# A nanobody against a STAS-like domain

The target was a STAS-like domain-containing protein from Succinivibrio sp.

Target sequence: MAHVIKTVVLPDGALASRKNAIPYRQEILQILSENSDGLVNIDLKGVKTISGSFADECIGVLVMQIGFENLIKRIKLINGSQNVVRSIADAINIRKLEMSSQI

Starting nanobody, numbered sequentially along the chain: QVQLVESGGGSVQAGGSLRLSCAASGYTISLYIMAWFRQAPGKGDERVAVINGYDGSTNYADSVKGRFTISQDNAKNTVYLQMNSLKPEDTALYYCASEFLLLPPGEYLNWGQGTQVTVSS

Modelled complex:
Amino acid sequence: MAHVIKTVVLPDGALASRKNAIPYRQEILQILSENSDGLVNIDLKGVKTISGSFADECIGVLVMQIGFENLIKRIKLINGSQNVVRSIADAINIRKLEMSSQI
Amino acid sequence: QVQLVESGGGSVQAGGSLRLSCAASGYTISLYIMAWFRQAPGKGDERVAVINGYDGSTNYADSVKGRFTISQDNAKNTVYLQMNSLKPEDTALYYCASEFLLLPPGEYLNWGQGTQVTVSS
Repeated sequence: MAHVIKTVVLPDGALASRKNAIPYRQEILQILSENSDGLVNIDLKGVKTISGSFADECIGVLVMQIGFENLIKRIKLINGSQNVVRSIADAINIRKLEMSSQI
Repeated sequence: QVQLVESGGGSVQAGGSLRLSCAASGYTISLYIMAWFRQAPGKGDERVAVINGYDGSTNYADSVKGRFTISQDNAKNTVYLQMNSLKPEDTALYYCASEFLLLPPGEYLNWGQGTQVTVSS
């Protein structure tokens, strides 16, 4: 297992705005660009609910930018409720299917 | 709408074989760790076999090593449990579960209803 290089803490409460997700995705990408290996934890402890839009912009888009293999090697979700994790998993799945359908 | 549906259970004599299926809908199994659990009467749940949907790696409980084989068919979005050399101790409700690859180990998101396996001596 690779070591954890940083933890990105998502905001408390109900996460709904795609616009508000962008800085967190950018922080994740910056950490990954500054470190050639290791894990980034995304801490969901304070997240009560997450919309599909926020989940997609924050995490789903990473599938397109770094690829699914790098996503599973470099990112872990911690402390999330089942509903929040499911929303994030759905967003990742949608983006992975979009990549797979391109010929 | 995520769903796991098991099939293939039944009654078999000791020494026999069965093949269980766990069909997934609403998500792609290659994003998940898929597991088979069993619950015998009066006992807690036992995780008997695990497959990583992305890289295909597997792990087995000591009680079933060498007798059970987990596998997957991504085209059918289905996970299988081949059970050989069955013993009466293998009698249980068998059910599948899925865990998202980005989660720490043991944090299952989805569970099936199960299929009964009965092994008579």

All structures and binding outcomes described here were computed, not measured.

## CDR2 and the end of CDR3

The first step combined Y54H in CDR2 with L109Q in CDR3, and relative to the starting design, the predicted interaction became stronger. His54 kept the tyrosine's packing against the target's Phe68, Glu69 and Ile72 and added a hydrogen bond to Glu69. Gln109 traded the leucine's packing on the target's Gln82 and Val85 for a backbone hydrogen bond to Gln82. Both replacements were kept, though their contributions could not be separated.

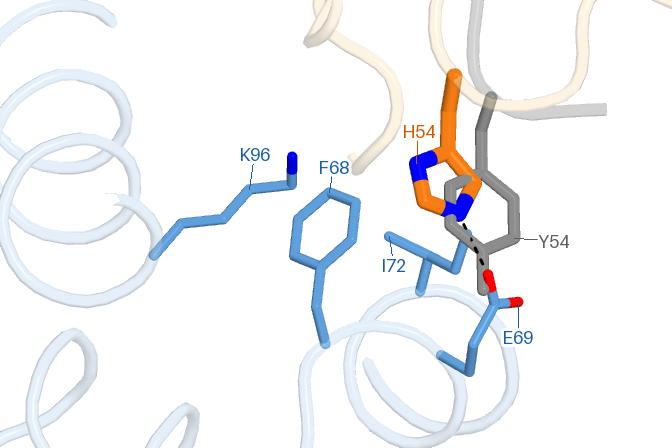
Y54H beside Phe68, Glu69 and Ile72, with the old side chain gray, the new one orange and target residues blue. The close-ups each come from a single predicted structure, whose polar contacts are dashed; the text goes by what most predictions agree on, which may be fewer bonds.

With N110G in CDR3, the predicted affinity rose. Asn110 had hydrogen-bonded to the target's Gln82, which glycine only grazed. However, neighboring Gln109 now packed on Gln82 and hydrogen-bonded to the target's Gly80 backbone, suggesting that glycine let the loop settle more favorably. N110G was carried forward.

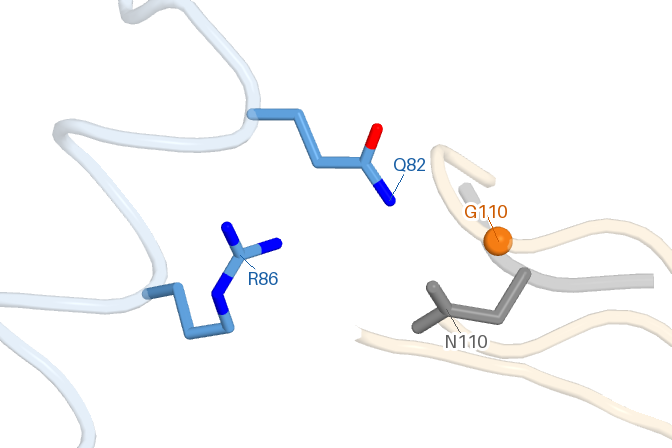
N110G with the target's Gln82 and Arg86.

## CDR3 along the target's strand and helices

The binder with F100H and L101M was predicted to underperform the best design so far by a wide margin. Phe100 had rested on the target's Leu77, Val85, Ala89 and Ile92, while Leu101 made a backbone hydrogen bond to Lys76. The variant could not be placed reliably on the target. Polar histidine plausibly suited that hydrophobic patch poorly, but methionine may also have contributed.

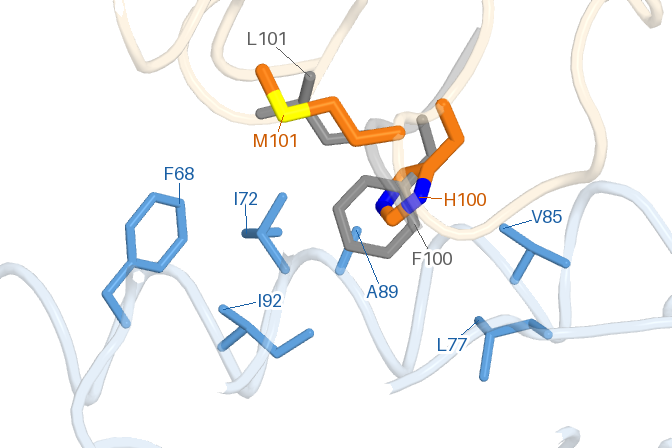
F100H and L101M with the target's Phe68, Ile72, Leu77, Val85, Ala89 and Ile92.

Relative to the best design so far, L101N made the modelled interaction much weaker. Asn101 retained the backbone bond to the target's Lys76 and picked up packing on Ile72. Elsewhere, the binder's Phe100 lost contact with Ile92, Leu102 with Ile75, and Gln109 with Gly80. A polar side chain here may have unsettled the whole loop.

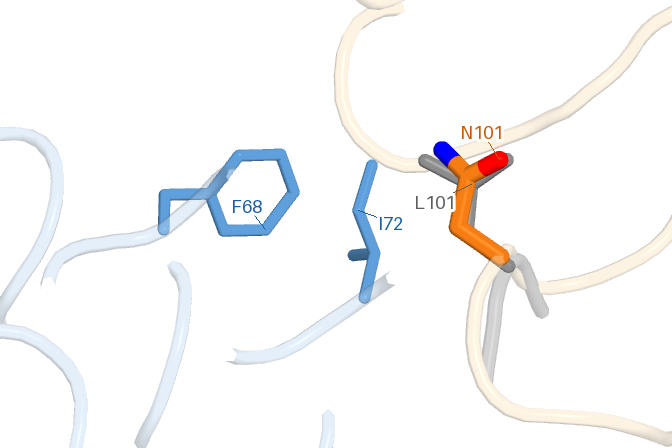
L101N with the target's Phe68 and Ile72.

With L101I, the computed affinity increased, and the replacement was kept. Ile101 packed on the target's Ile72, although the bond to Lys76 disappeared, as did the contact between the binder's Leu102 and Ile75. Asparagine had also reached Ile72, so contact alone did not explain the gain. Isoleucine's nonpolar, beta-branched side chain may have fitted the surface or supported the loop better.

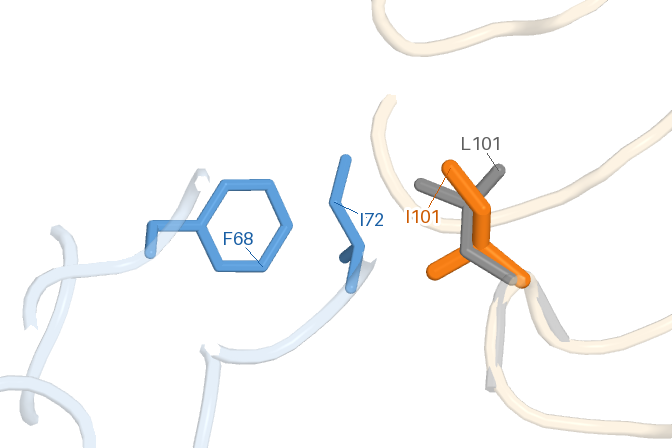
L101I with the target's Phe68 and Ile72.

The binder with Q109N was predicted to fall far short of the best design so far. Asn109 kept the backbone hydrogen bond to the target's Gln82 but lost the bond to Gly80 and the packing on Gln82 and Val85. Shorter by one methylene group, it apparently lacked the necessary reach.

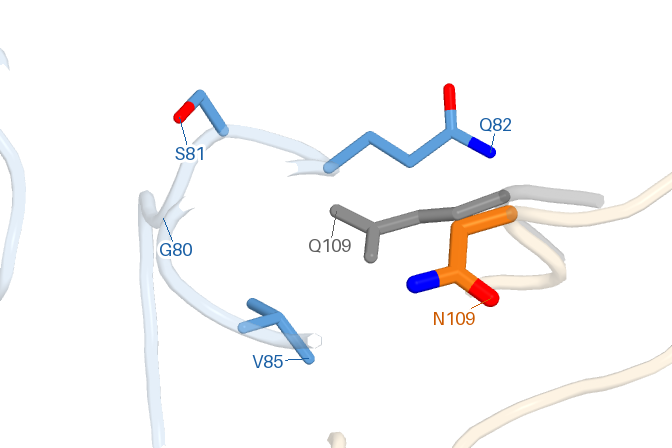
Q109N with the target's Gly80, Ser81, Gln82 and Val85.

## CDR1 and CDR3

Relative to the best design so far, G26R in CDR1 together with I101Q made the predicted interaction far weaker. Gly26 had brushed the target's Arg86, whereas Arg26 found no lasting partner. Gln101 packed on Ile72 and restored the Lys76 bond, and the binder's Leu102 regained Ile75. However, its Leu103 lost Leu77, and Gln109 lost Gly80 and Val85. This echoed the polar Asn101 variant, though neither replacement could be singled out.

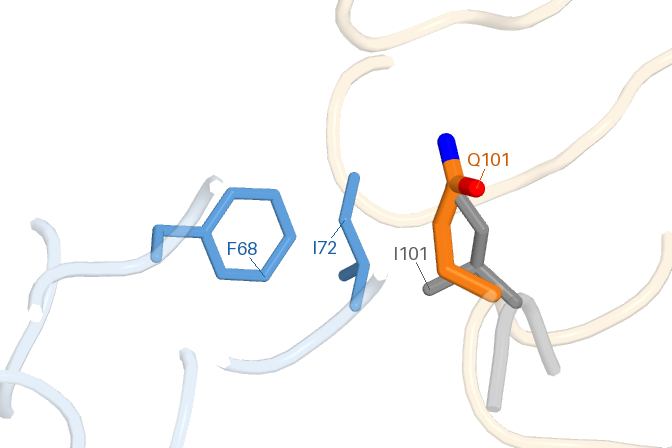
I101Q with the target's Phe68 and Ile72.

With Y32W in CDR1 and F100N, the expected affinity fell sharply. Tyr32 had only skimmed the target's Ala89, while Phe100 covered the hydrophobic patch around it. No dependable binding arrangement emerged. Exchanging that ring for a small amide was a likely cause, although the bulkier tryptophan could also have interfered.

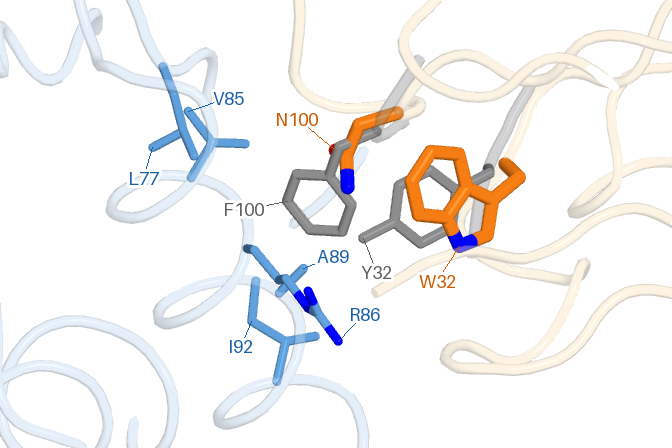
F100N and Y32W with the target's Leu77, Val85, Arg86, Ala89 and Ile92.

The binder with G26Q was predicted to roughly match the best design so far. Glutamine turned a glancing contact with the target's Arg86 into a hydrogen bond, which perhaps gained little because water competes for such polar groups. Gly26 stayed.

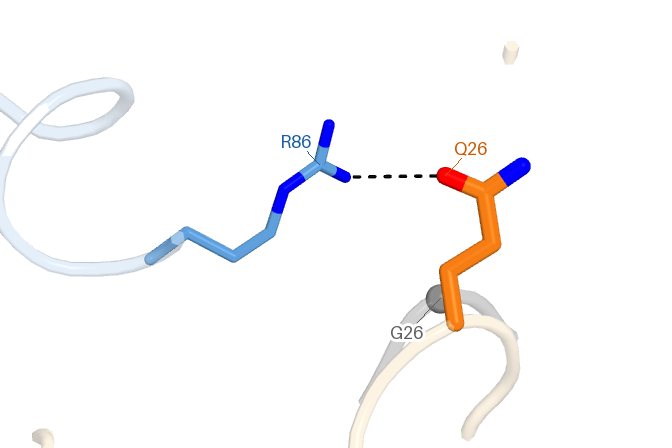
G26Q with the target's Arg86.

Relative to the best design so far, L31R in CDR1 plus L102M made the computed interaction much weaker. Leu31 had packed on the target's Phe68, Asn93 and Lys96. Leu102 had packed on Leu71, Ile72 and Leu77, with a backbone-to-backbone hydrogen bond to the Leu77 strand. The variant's position on the target was uncertain. Arginine's positive charge near Lys96 or methionine's different shape could have been responsible.

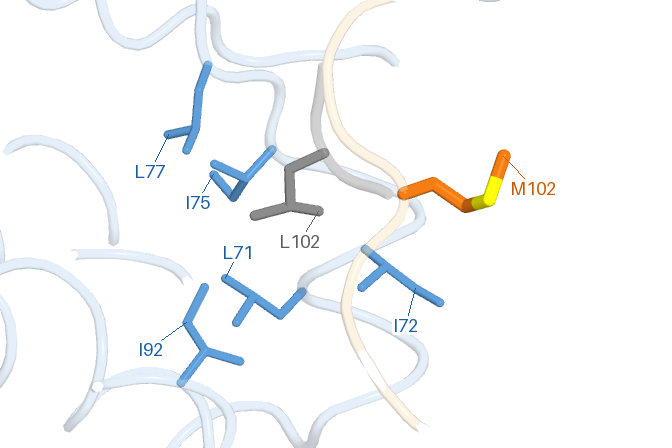
L102M with the target's Leu71, Ile72, Ile75, Leu77 and Ile92.

With L31T and L103Y in CDR3, the predicted affinity dropped steeply. The smaller Thr31 held only the target's Asn93, giving up Phe68 and Lys96. Tyr103 preserved the leucine's packing on Leu77 and Val85 and hydrogen-bonded to the Gly80 backbone. Meanwhile, the binder's Gln109 lost Gly80 and Val85, and His54 lost Ile72. Tyrosine may have displaced Gln109, but the effects of the two replacements were entangled.

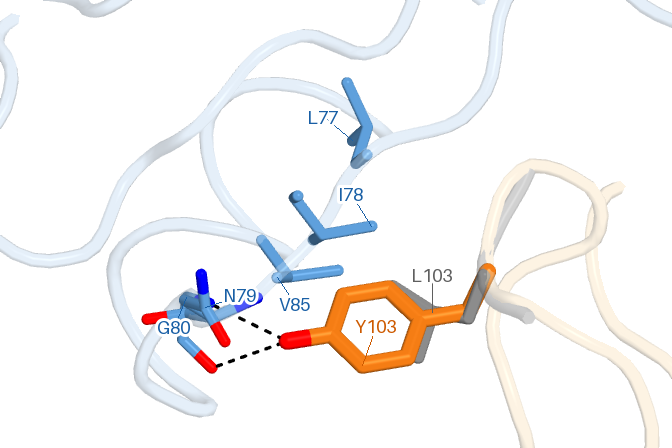
L103Y with the target's Leu77, Ile78, Asn79, Gly80 and Val85.

## Around the target's Phe68, Leu77 and Val85

The binder with L103G was predicted to underperform the best design so far. Leucine had covered the target's Leu77 and Val85, whereas glycine merely grazed Lys76 and Leu77. The binder's Gln109 also lost its backbone bond to Gln82 and its packing on Val85, suggesting that Leu103 both buried nonpolar surface and braced the loop.

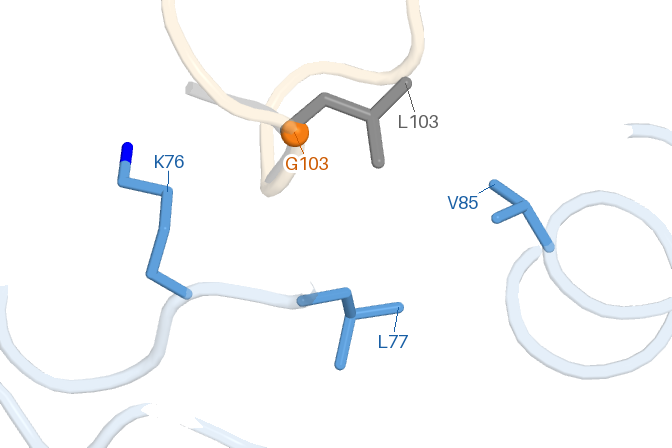
L103G with the target's Lys76, Leu77 and Val85.

Relative to the best design so far, H54F made the modelled interaction weaker. Phenylalanine still packed on the target's Phe68 and Ile72 but lost both the packing and the hydrogen bond with Glu69. This site seemed to prefer a ring that could also donate a hydrogen bond to that carboxylate.

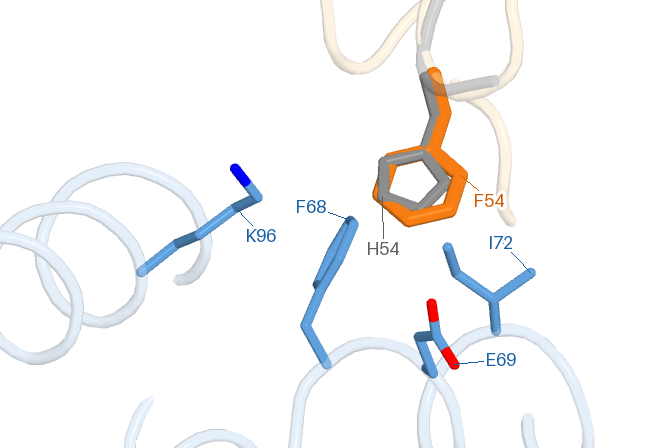
H54F with the target's Phe68, Glu69 and Ile72.

With L102F, the computed affinity fell substantially. Phenylalanine retained the leucine's contacts and added the target's Phe68, Ile75 and Ile92, while the binder's Ile101 gained a backbone bond to Lys76. Yet Gln109 lost Gly80 and Val85. The larger ring may have overfilled its pocket and shifted CDR3, so broader contact did not mean a better fit.

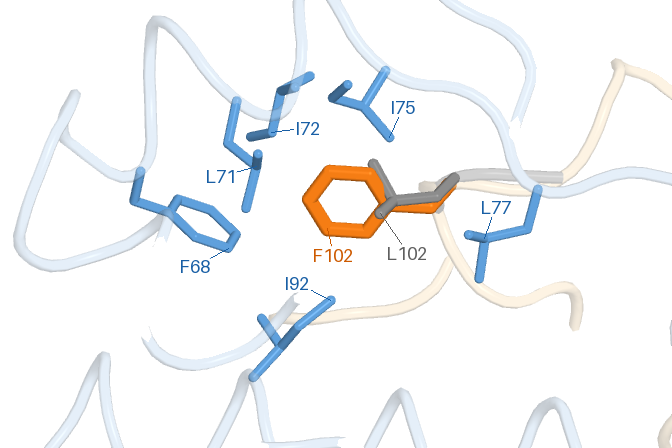
L102F with the target's Phe68, Leu71, Ile72, Ile75, Leu77 and Ile92.

The binder with L31I was predicted to outbind the best design so far. Isoleucine maintained the packing on the target's Phe68, Asn93 and Lys96 and also reached Ala89. Branching closer to the backbone probably fitted this helical surface more snugly without adding bulk. L31I was carried forward.

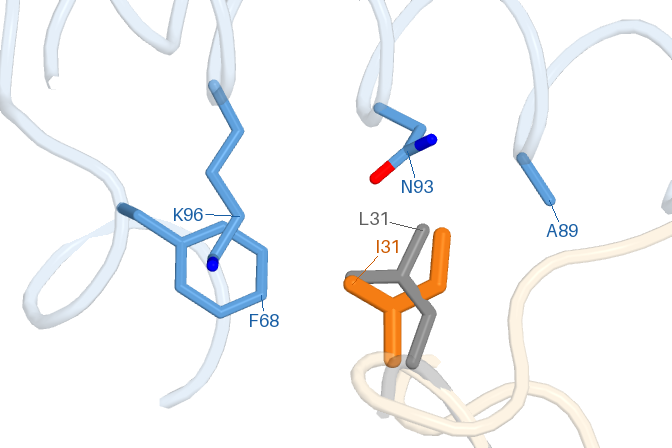
L31I with the target's Phe68, Ala89, Asn93 and Lys96.

Relative to the best design so far, G26F made the predicted interaction neither appreciably stronger nor weaker. Glycine's faint contact with the target's Arg86 vanished, and the ring found no consistent partner. As with glutamine, the result suggested a peripheral position, and Gly26 remained.

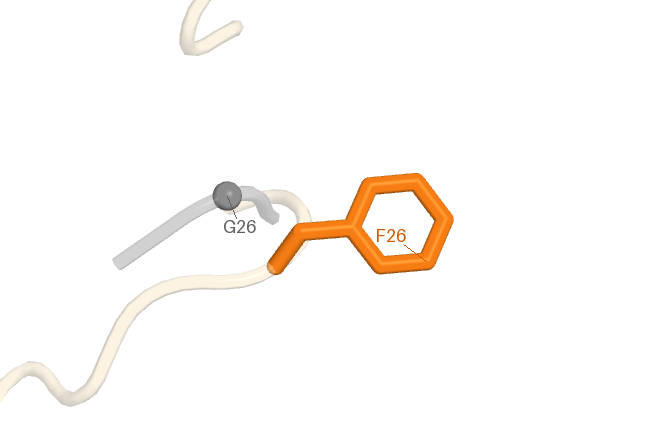
G26F, with no target residue close enough to be drawn.

With F100V, the expected affinity fell markedly. Valine kept the target's Val85 and Ala89 but no longer reached Leu77 or Ile92. The binder's Leu102 picked up Ile92, while Gln109 lost Val85. Being nonpolar was apparently insufficient here without the size to span the patch.

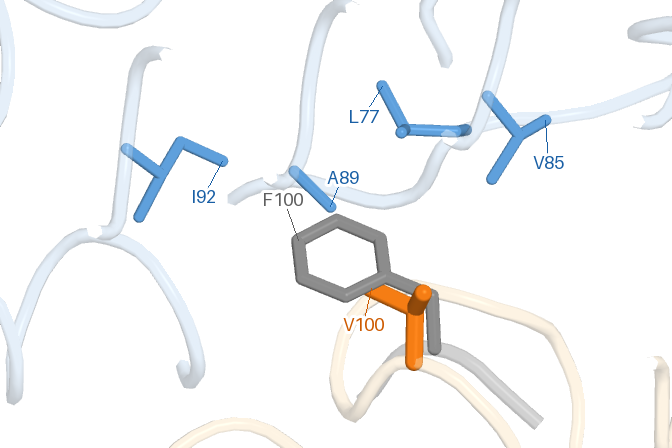
F100V with the target's Leu77, Val85, Ala89 and Ile92.

## The whole interface

The best design overall carried L31I, Y54H, L101I, L109Q and N110G. It was predicted to bind far better than the starting nanobody, with a confidently modelled interface.

Final sequence: QVQLVESGGGSVQAGGSLRLSCAASGYTISIYIMAWFRQAPGKGDERVAVINGHDGSTNYADSVKGRFTISQDNAKNTVYLQMNSLKPEDTALYYCASEFILLPPGEYQGWGQGTQVTVSS

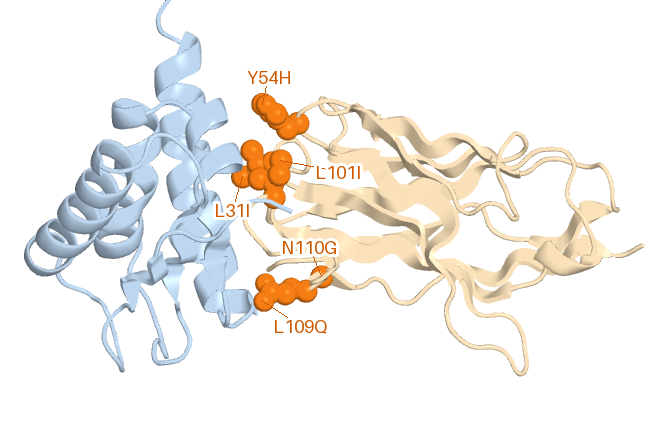
The final complex, with the target pale blue, the binder pale orange and side chains that differ from the start as orange spheres.

The predictions favored a closely fitted hydrophobic core in CDR3. Its Phe100 spanned the target's Leu77, Val85, Ala89 and Ile92, and Ile101 rested on Ile72. Leu102 nestled among Leu71, Ile72, Ile75 and Leu77 while pairing with the strand backbone, and Leu103 covered Leu77 and Val85. In CDR1, they favored branched, nonpolar Ile31 against the target's Phe68 and the helix bearing Ala89.

Around that core, they favored well-placed polar groups: the binder's His54 for Glu69, and Gln109, with glycine beside it, for Gly80 and Gln82. The binder's Thr28 hydrogen-bonded to Asn93 but was never varied, and position 26 offered no evident gain.

The predictions argued against polar residues at binder position 101, and probably at 100. They also disfavored shortening the side chains at 100, 103 or 109, placing a bulky ring at 102, and removing the hydrogen-bond donor at 54.